Sequence edits in a minibinder designed against the IrrE protein

Target, IrrE protein: MNILYQFGDLKYEGCYMFLKNHRYIFLNQNLSYHDKQLVMAHELGHAILHRKENCYFIRNKTLLLNSKNEIEANKFAMELLVPDELLLEYQDCTIDQVARATGYQKNLIELRMK

Starting binder, 79 residues: GPIIMGPIFIDKDGNLNGVPLGPNAPNDKSVIPKLKEYLSALKDVLEELEEDKKKNKVFIKLTKKSIKAIEKRIKKLEQ

The two are predicted to dock like this:
């Protein structure tokens, strides 16, 4: 079973749906390339870790929830986008320096480092 | 390492830009079976989305656009 991706003009950054046993991800077409990668990795985290959950959630409701599932999806995204080999390049850097260098928010880098 | 190497992306204009169909993917008849697989999946999810047309209006529109784009692509490749 494949994961389906759909870009479009959305009010939200993205969302994940489980519909008829398909994993369907919607992404905002207007995001920068960097932000598209982050949102894609986050929603992919849902598709892998939370497969059957929440077929009707939209980004707005997802952002309002600081749930365990959202933390897990963010952790998955950071592990994918900031792999160990990249962290080794920044081994002498502070979290703030890594955040600036990678373009990801400090709280996401903190999550990656735990 | 990377976990995902299979999804298909359909942009706002209905063009296919997916990881397995990235910039260097074949643009010939060899992709038709994969396109038909995605077409079947999109038709399945459209059916479920249409159970609540008011709630899913945006998603229905995007899914129909993707279905049309894939159908057009298959027809062109089959020529």
């Amino acid at each position: 079973m494949n994961i389906l991706y759909q870009f479009g003009d959305l009010k939200y950054e993205g969302c994940y749906m489980f519909l008829k046993n398909h994993r369907y991800i919607f992404l905002n077409q207007n995001l920068s390339y960097h932000d598209k990668q982050l949102v894609m990795a986050h929603e992919l985290g849902h598709a892998i870790l939370h497969r059957k959950e929440n077929c009707y959630f939209i980004r707005n409701k997802t952002l309002l929830l600081n749930s365990k599932n959202e933390i897990e999806a963010n952790k998955f995204a950071m592990e994918l986008l900031v792999p160990d080999e990249l962290l080794l390049e920044y081994q002498d850097c502070t979290i703030d320096q890594v955040a600036r260098a990678t373009g990801y928010q400090k709280n996401l880098i903190e999550l990656r480092m735990k | 390492g990377p976990i995902i190497m299979g999804p298909i992306f359909i942009d706002k204009d209905g063009n296919l830009n997916g990881v397995p169909l990235g910039p260097n993917a074949p643009n010939d008849k060899s992709v038709i079976p994969k396109l038909k697989e995605y077409l079947s999946a999109l038709k399945d999810v459209l059916e479920e989305l249409e159970e609540d047309k008011k709630k899913n209006k945006v998603f229905i529109k995007l899914t129909k656009k993707s279905i049309k784009a894939i159908e057009k692509r298959i027809k062109k490749l089959e020529q």

All structures, and the effect of every edit on binding, are computed predictions rather than measurements.

(1) The first design makes L42K in helix 1 of the starting binder, which cannot be placed reliably on the target, so the contacts of Leu42 are unknown. Variant L42K has higher predicted affinity and becomes the parent sequence, the best design so far and the basis for further edits. Lys42 packs against target Tyr24 and hydrogen-bonds to it. Lysine probably suits this site because it offers both a hydrocarbon stem and a polar tip.

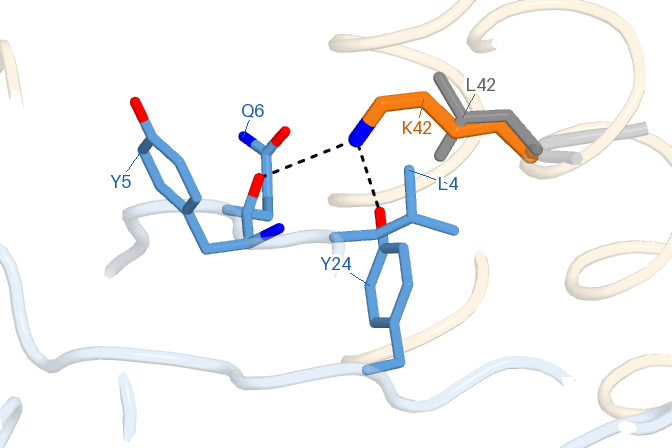
L42K near target Leu4, Tyr5, Gln6 and Tyr24, with the old side chain gray, the new one orange and target residues blue. Here and below, any dashes link polar atoms that lie close in one sampled model; some don't hold up in repeat predictions, and the text doesn't count them.

(2) E47Q and F59M replace Glu47, which forms a salt bridge with target Lys20, and Phe59 of helix 2, which covers target Leu10, Cys15, Met17, Phe26 and Tyr56. Introduced into the parent sequence, they produce a predicted loss in binding and are dropped. The binder's placement becomes uncertain. Losing the charge, the aromatic ring or both could be responsible.

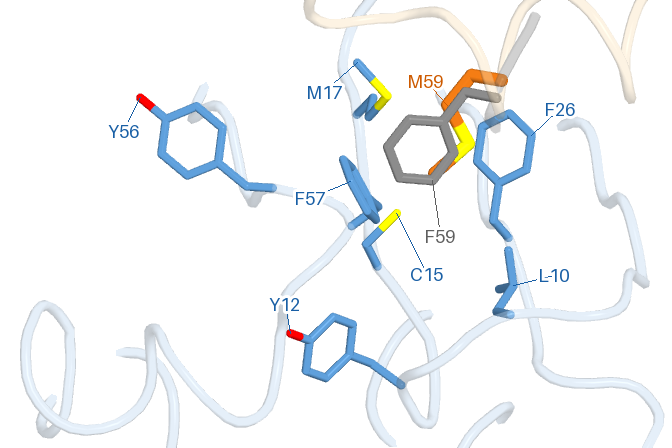
F59M with nearby target residues, including Leu10, Met17, Phe26 and Tyr56.

(3) K42V and L62H alter Lys42, the partner of target Tyr24, and Leu62 of helix 2, which rests on target Gly8, Leu10 and Phe26. The binder ends up binding worse in the prediction, and neither edit is kept. No reliable complex emerges. Valine cannot make the side-chain hydrogen bond, and histidine brings polarity to a nonpolar patch, so either may contribute.

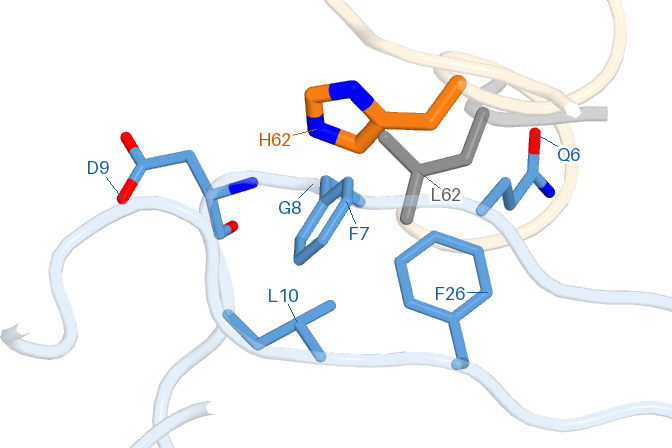
L62H with target Gln6 through Leu10 and Phe26.

(4) D44H replaces Asp44 of helix 1, which lies against target Lys20 and hydrogen-bonds to target His22. In this binder, the edit greatly impairs predicted binding and is discarded. The binder no longer has a well-defined position. A small, negatively charged acceptor probably fits beside lysine and histidine better than a bulkier, mostly neutral ring.

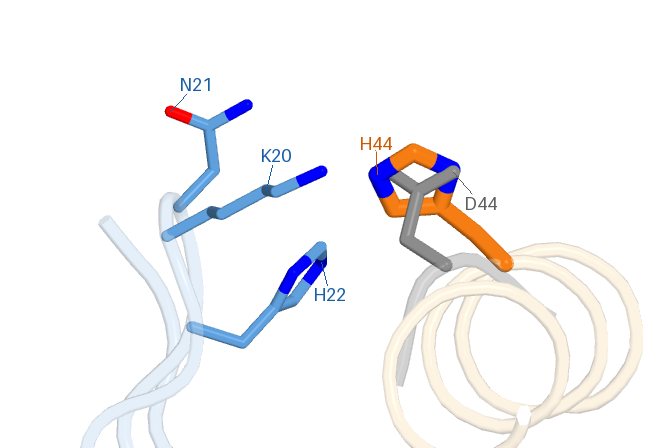
D44H with target Lys20, Asn21 and His22.

(5) I8S and T63V change Ile8 of strand 1, which contacts target Leu44 and Leu80, and Thr63 of helix 2, which grazes target Tyr24 and Phe26. The pair greatly strengthens the predicted interaction and is carried forward. The binder shifts: Ser8 hydrogen-bonds to target Tyr33 and Gln37, and binder Phe9 gains target Met40, Leu44 and Leu80. Val63 packs against target Tyr24 and Phe26, plausibly because a methyl suits these rings better than a hydroxyl, although this design alone cannot separate the edits.

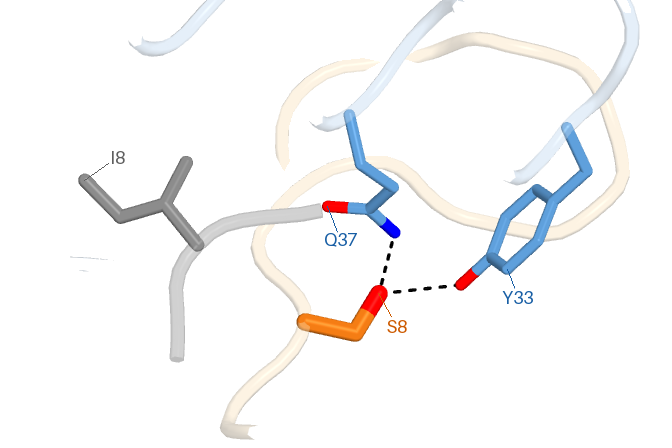
I8S with target Tyr33 and Gln37, the old binder laid onto the new pose.

(6) S8I reverts Ser8, the hydrogen-bond partner of target Tyr33 and Gln37. The variant's predicted affinity is similar to that of the parent sequence, so Ser8 stays. In a shifted pose, Ile8 touches target Leu44 and binder Asp44 packs against target His22, while binder Phe9 loses its recent contacts. This design differs from design 1 only by T63V, which therefore appears to explain the gain in design 5.

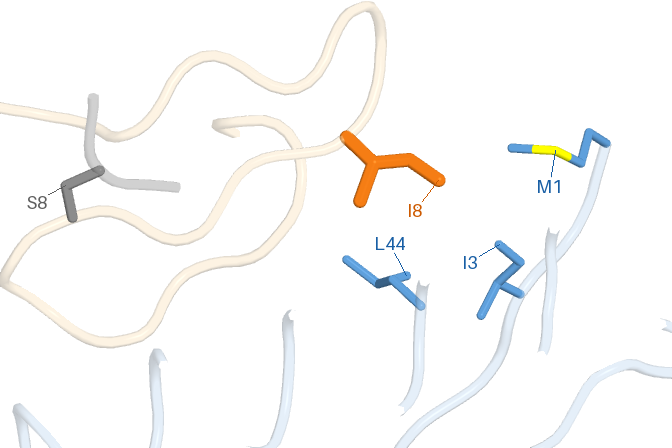
S8I with target Met1, Ile3 and Leu44, the old binder laid onto the new pose.

(7) I4V and N27S alter two loop residues. Ile4 contacts target Tyr90 and shares a backbone hydrogen bond with target Ala101, whereas Asn27 has no stable partner on the target. The edits produce a gain in predicted binding and enter the parent sequence. Neither Val4 nor Ser27 touches the target consistently, so the contacts do not explain the gain.

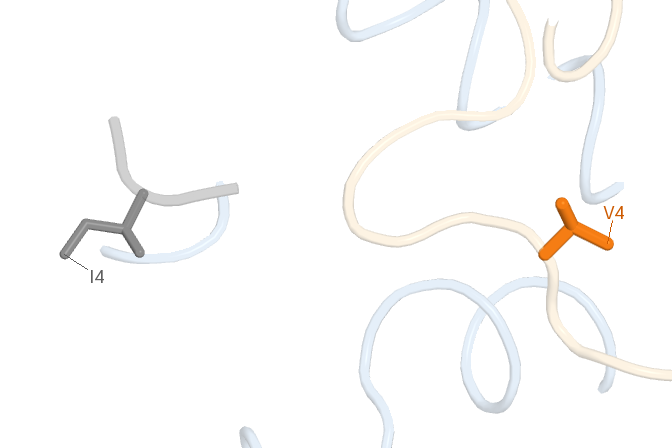
I4V, the old binder laid onto the new pose, with no target residue close enough to draw.

(8) G22Y and Y38Q replace loop residue Gly22, which brushes target Tyr5, and Tyr38 of helix 1, which leans on target Leu4. With these edits the binder is expected to bind worse, and both are dropped. Tyr22 contacts target Phe7, Gln38 retains target Leu4, and the backbone of binder residues 20 to 22 hydrogen-bonds to target Tyr5. These gains may not repay the hydrogen bonds lost from binder Leu16 to target Tyr5 and from binder Lys42 to target Tyr24.

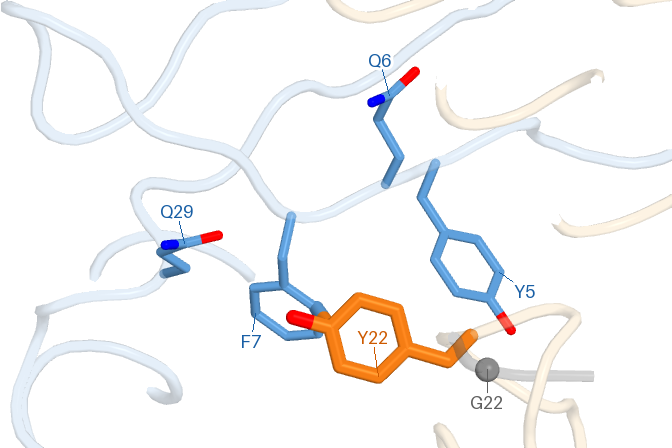
G22Y with target Tyr5, Gln6, Phe7 and Gln29.

(9) P7V and S8I change strand 1, where Pro7 has no persistent target contact and Ser8 hydrogen-bonds to target Tyr33. Together they improve predicted binding and are retained. The binder moves, bringing Val7 against target Asn2 and Ile8 against target Tyr5, Met40 and Leu44, while binder Phe9 gives up target Gln37, Leu80 and Leu81. New backbone hydrogen bonds join binder Ile8 to target Ile3 and binder Val4 to target Phe7. Because S8I alone was neutral in an earlier parent sequence, removing proline, a poor strand former, may be what permits this strand pairing.

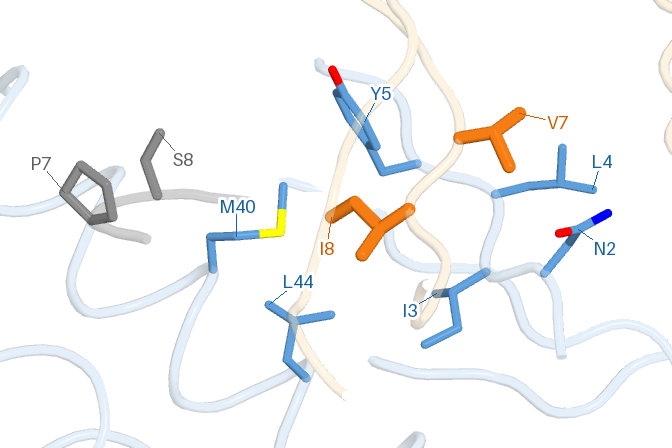
P7V and S8I with target Asn2 through Tyr5, Met40 and Leu44, the old binder laid onto the new pose.

(10) F59Y adds a hydroxyl to Phe59, now packed against target Leu10, Tyr12, Cys15, Met17, Phe26 and Tyr56. The edit leaves the predicted interaction about as strong as before and is not adopted. Tyr59 loses target Tyr12 and Tyr56 but keeps the rest, suggesting that either ring supplies the packing that matters.

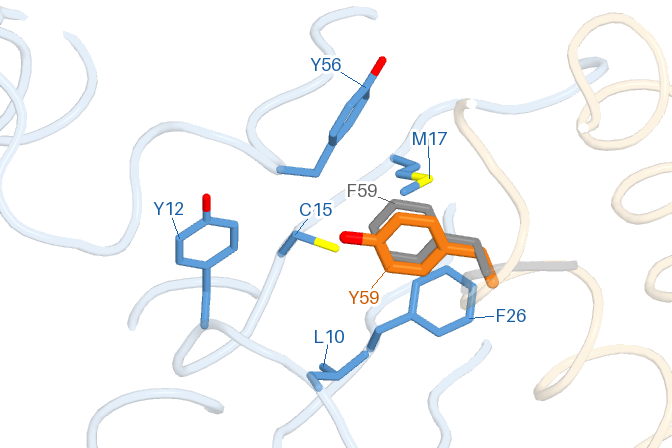
F59Y with target Leu10, Tyr12, Cys15, Met17, Phe26 and Tyr56.

(11) E48L and L49S replace helix 1 residues that both touch target Leu19; Glu48 also contacts target Lys20 and hydrogen-bonds to its backbone. The variant has far lower predicted affinity than the parent sequence and is discarded. Leu48 keeps only target Leu19, Ser49 makes no lasting contact, and binder Phe59 and Val63 lose target Leu10 and Tyr24, respectively. Removing the nonpolar Leu49 may unsettle both helices, though neither edit is tested alone.

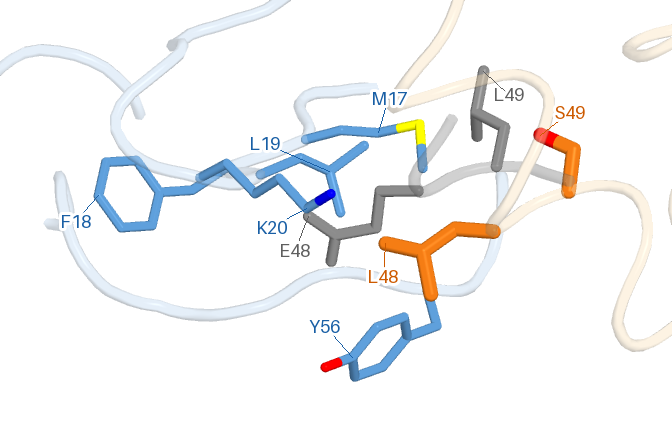
E48L and L49S with target Met17 through Lys20 and Tyr56.

(12) G6L and I8L alter strand 1, where Gly6 and Ile8 pair with the backbones of target Tyr5 and Ile3, and Ile8 contacts target Tyr5, Met40 and Leu44. The edits produce a large loss in predicted binding and are rejected. Leu6 has no stable contact, Leu8 keeps only target Leu44, and binder Val4 separates from target Phe7. The strand pairing appears to fail, through added bulk at position 6, lost β-branching at position 8 or both.

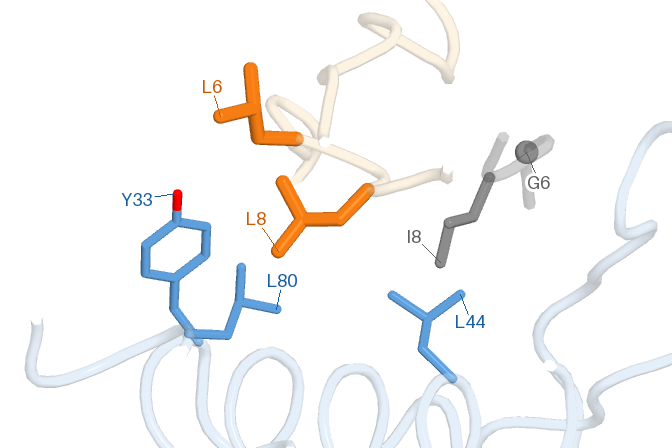
G6L and I8L with target Tyr33, Leu44 and Leu80, the old binder laid onto the new pose.

(13) E48A and F59Y change Glu48, beside target Leu19 and Lys20, and Phe59, on the patch around target Met17. The binder ends up with about the same predicted binding, and the parent sequence stands. Ala48 still touches target Leu19, and Tyr59 packs as in design 10. The Glu48 hydrogen bond thus seems dispensable, which points toward L49S as the likelier liability in design 11.

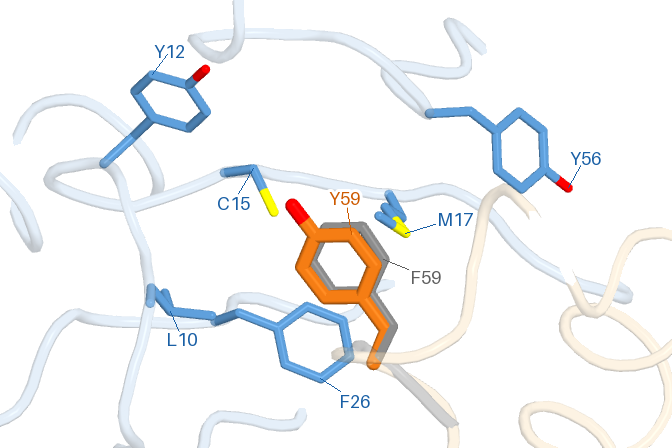
F59Y beside target Leu10, Tyr12, Cys15, Met17, Phe26 and Tyr56.

(14) V4A and V7L replace Val4, which packs and pairs backbones with target Phe7, and Val7, which touches target Asn2. They have little net effect on predicted binding and are not kept. Ala4 preserves both interactions, and Leu7 reaches target Leu4 as well as Asn2. The tolerance probably reflects backbone pairing that survives modest changes in side-chain size here.

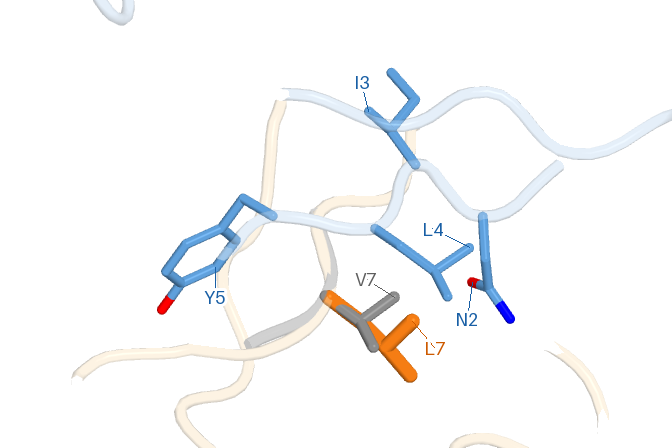
V7L with target Asn2, Ile3, Leu4 and Tyr5.

(15) F9Y and V63H change Phe9 of strand 1, now only skimming target Met1 and Asn2, and Val63, seated on target Tyr24 and Phe26. The pair weakens the predicted interaction and is dropped. Tyr9 remains peripheral and His63 still meets both rings, but binder Asp44, Val45 and Phe59 lose packing with target His22, Tyr24 and Leu10, respectively. The larger, more polar histidine may displace its neighbors, although F9Y could contribute.

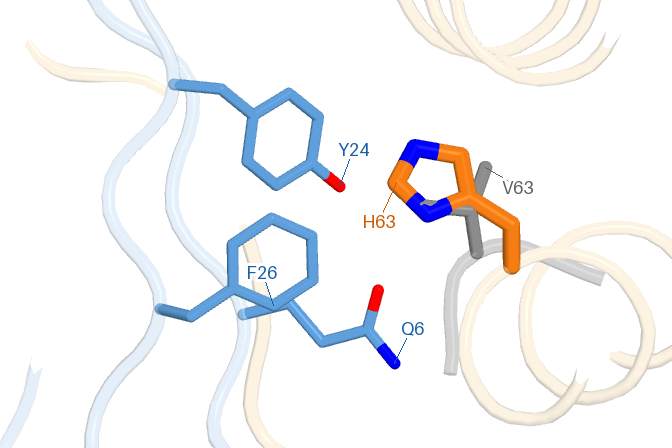
V63H with target Gln6, Tyr24 and Phe26.

(16) I8R and N56M replace Ile8, which pairs with target Ile3 and contacts target Tyr5, Met40 and Leu44, and Asn56 of helix 2, which lacks a regular target partner. Predicted affinity is lower, and the parent sequence is unchanged. The binder shifts, Arg8 finds no stable contact, Met56 grazes target Met17, and binder Val4 and Met5 lose target Phe7 and Gln6. A charge at the nonpolar site of Ile8 is a plausible cause, though it is not isolated.

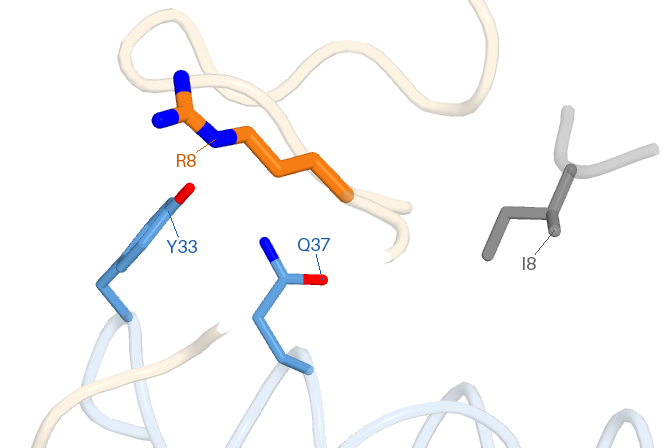
I8R with target Tyr33 and Gln37, the old binder laid onto the new pose.

(17) A41S and E48R alter helix 1, where Ala41 touches target His22 and Glu48 engages target Leu19 and Lys20. They produce essentially no net change in predicted binding and are not adopted. Ser41 keeps target His22, while Arg48 keeps target Leu19 but loses Lys20. Tolerance of a reversed charge again suggests that position 48 need not be acidic.

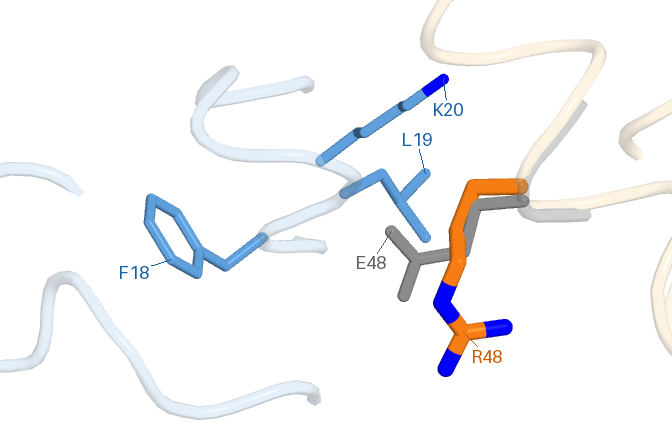
E48R with target Phe18, Leu19 and Lys20.

The best design overall is design 9, which carries I4V, P7V, N27S, L42K and T63V, with position 8 restored to isoleucine. Its interface is modelled with confidence, and it is predicted to bind far better than the starting binder.

Final binder: GPIVMGVIFIDKDGNLNGVPLGPNAPSDKSVIPKLKEYLSAKKDVLEELEEDKKKNKVFIKLVKKSIKAIEKRIKKLEQ

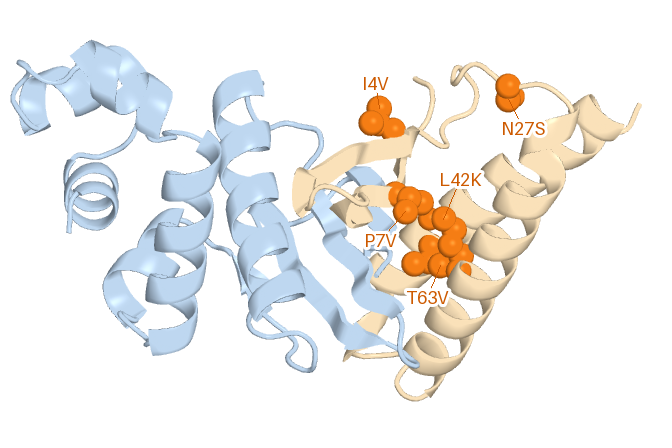
The final complex, with the target pale blue, the binder pale orange and side chains that differ from the start as orange spheres.

The predictions favor a binder that pairs a strand with target Ile3 to Phe7 and lays two helices over the target's neighboring strands. In the binder's strand, they favor glycine at 6, valine or leucine at 7, and isoleucine at 8 against target Tyr5, Met40 and Leu44. In helix 1, they favor Lys42 for target Tyr24, a small acid at 44 for target Lys20 and His22, and nonpolar Val45 and Leu49 over target Leu19, with Glu47 supplying a salt bridge to target Lys20. In helix 2, they favor an aromatic ring at 59, leucine at 62 and a compact nonpolar residue at 63, together covering target Leu10, Met17, Tyr24 and Phe26.

Binder positions 4, 41 and 48 appear tolerant in the final pose. The clearest edit to avoid is D44H. Paired edits also argue, less directly, against bulk at binder position 6, charge at 8 and polar side chains at 49, 62 and 63.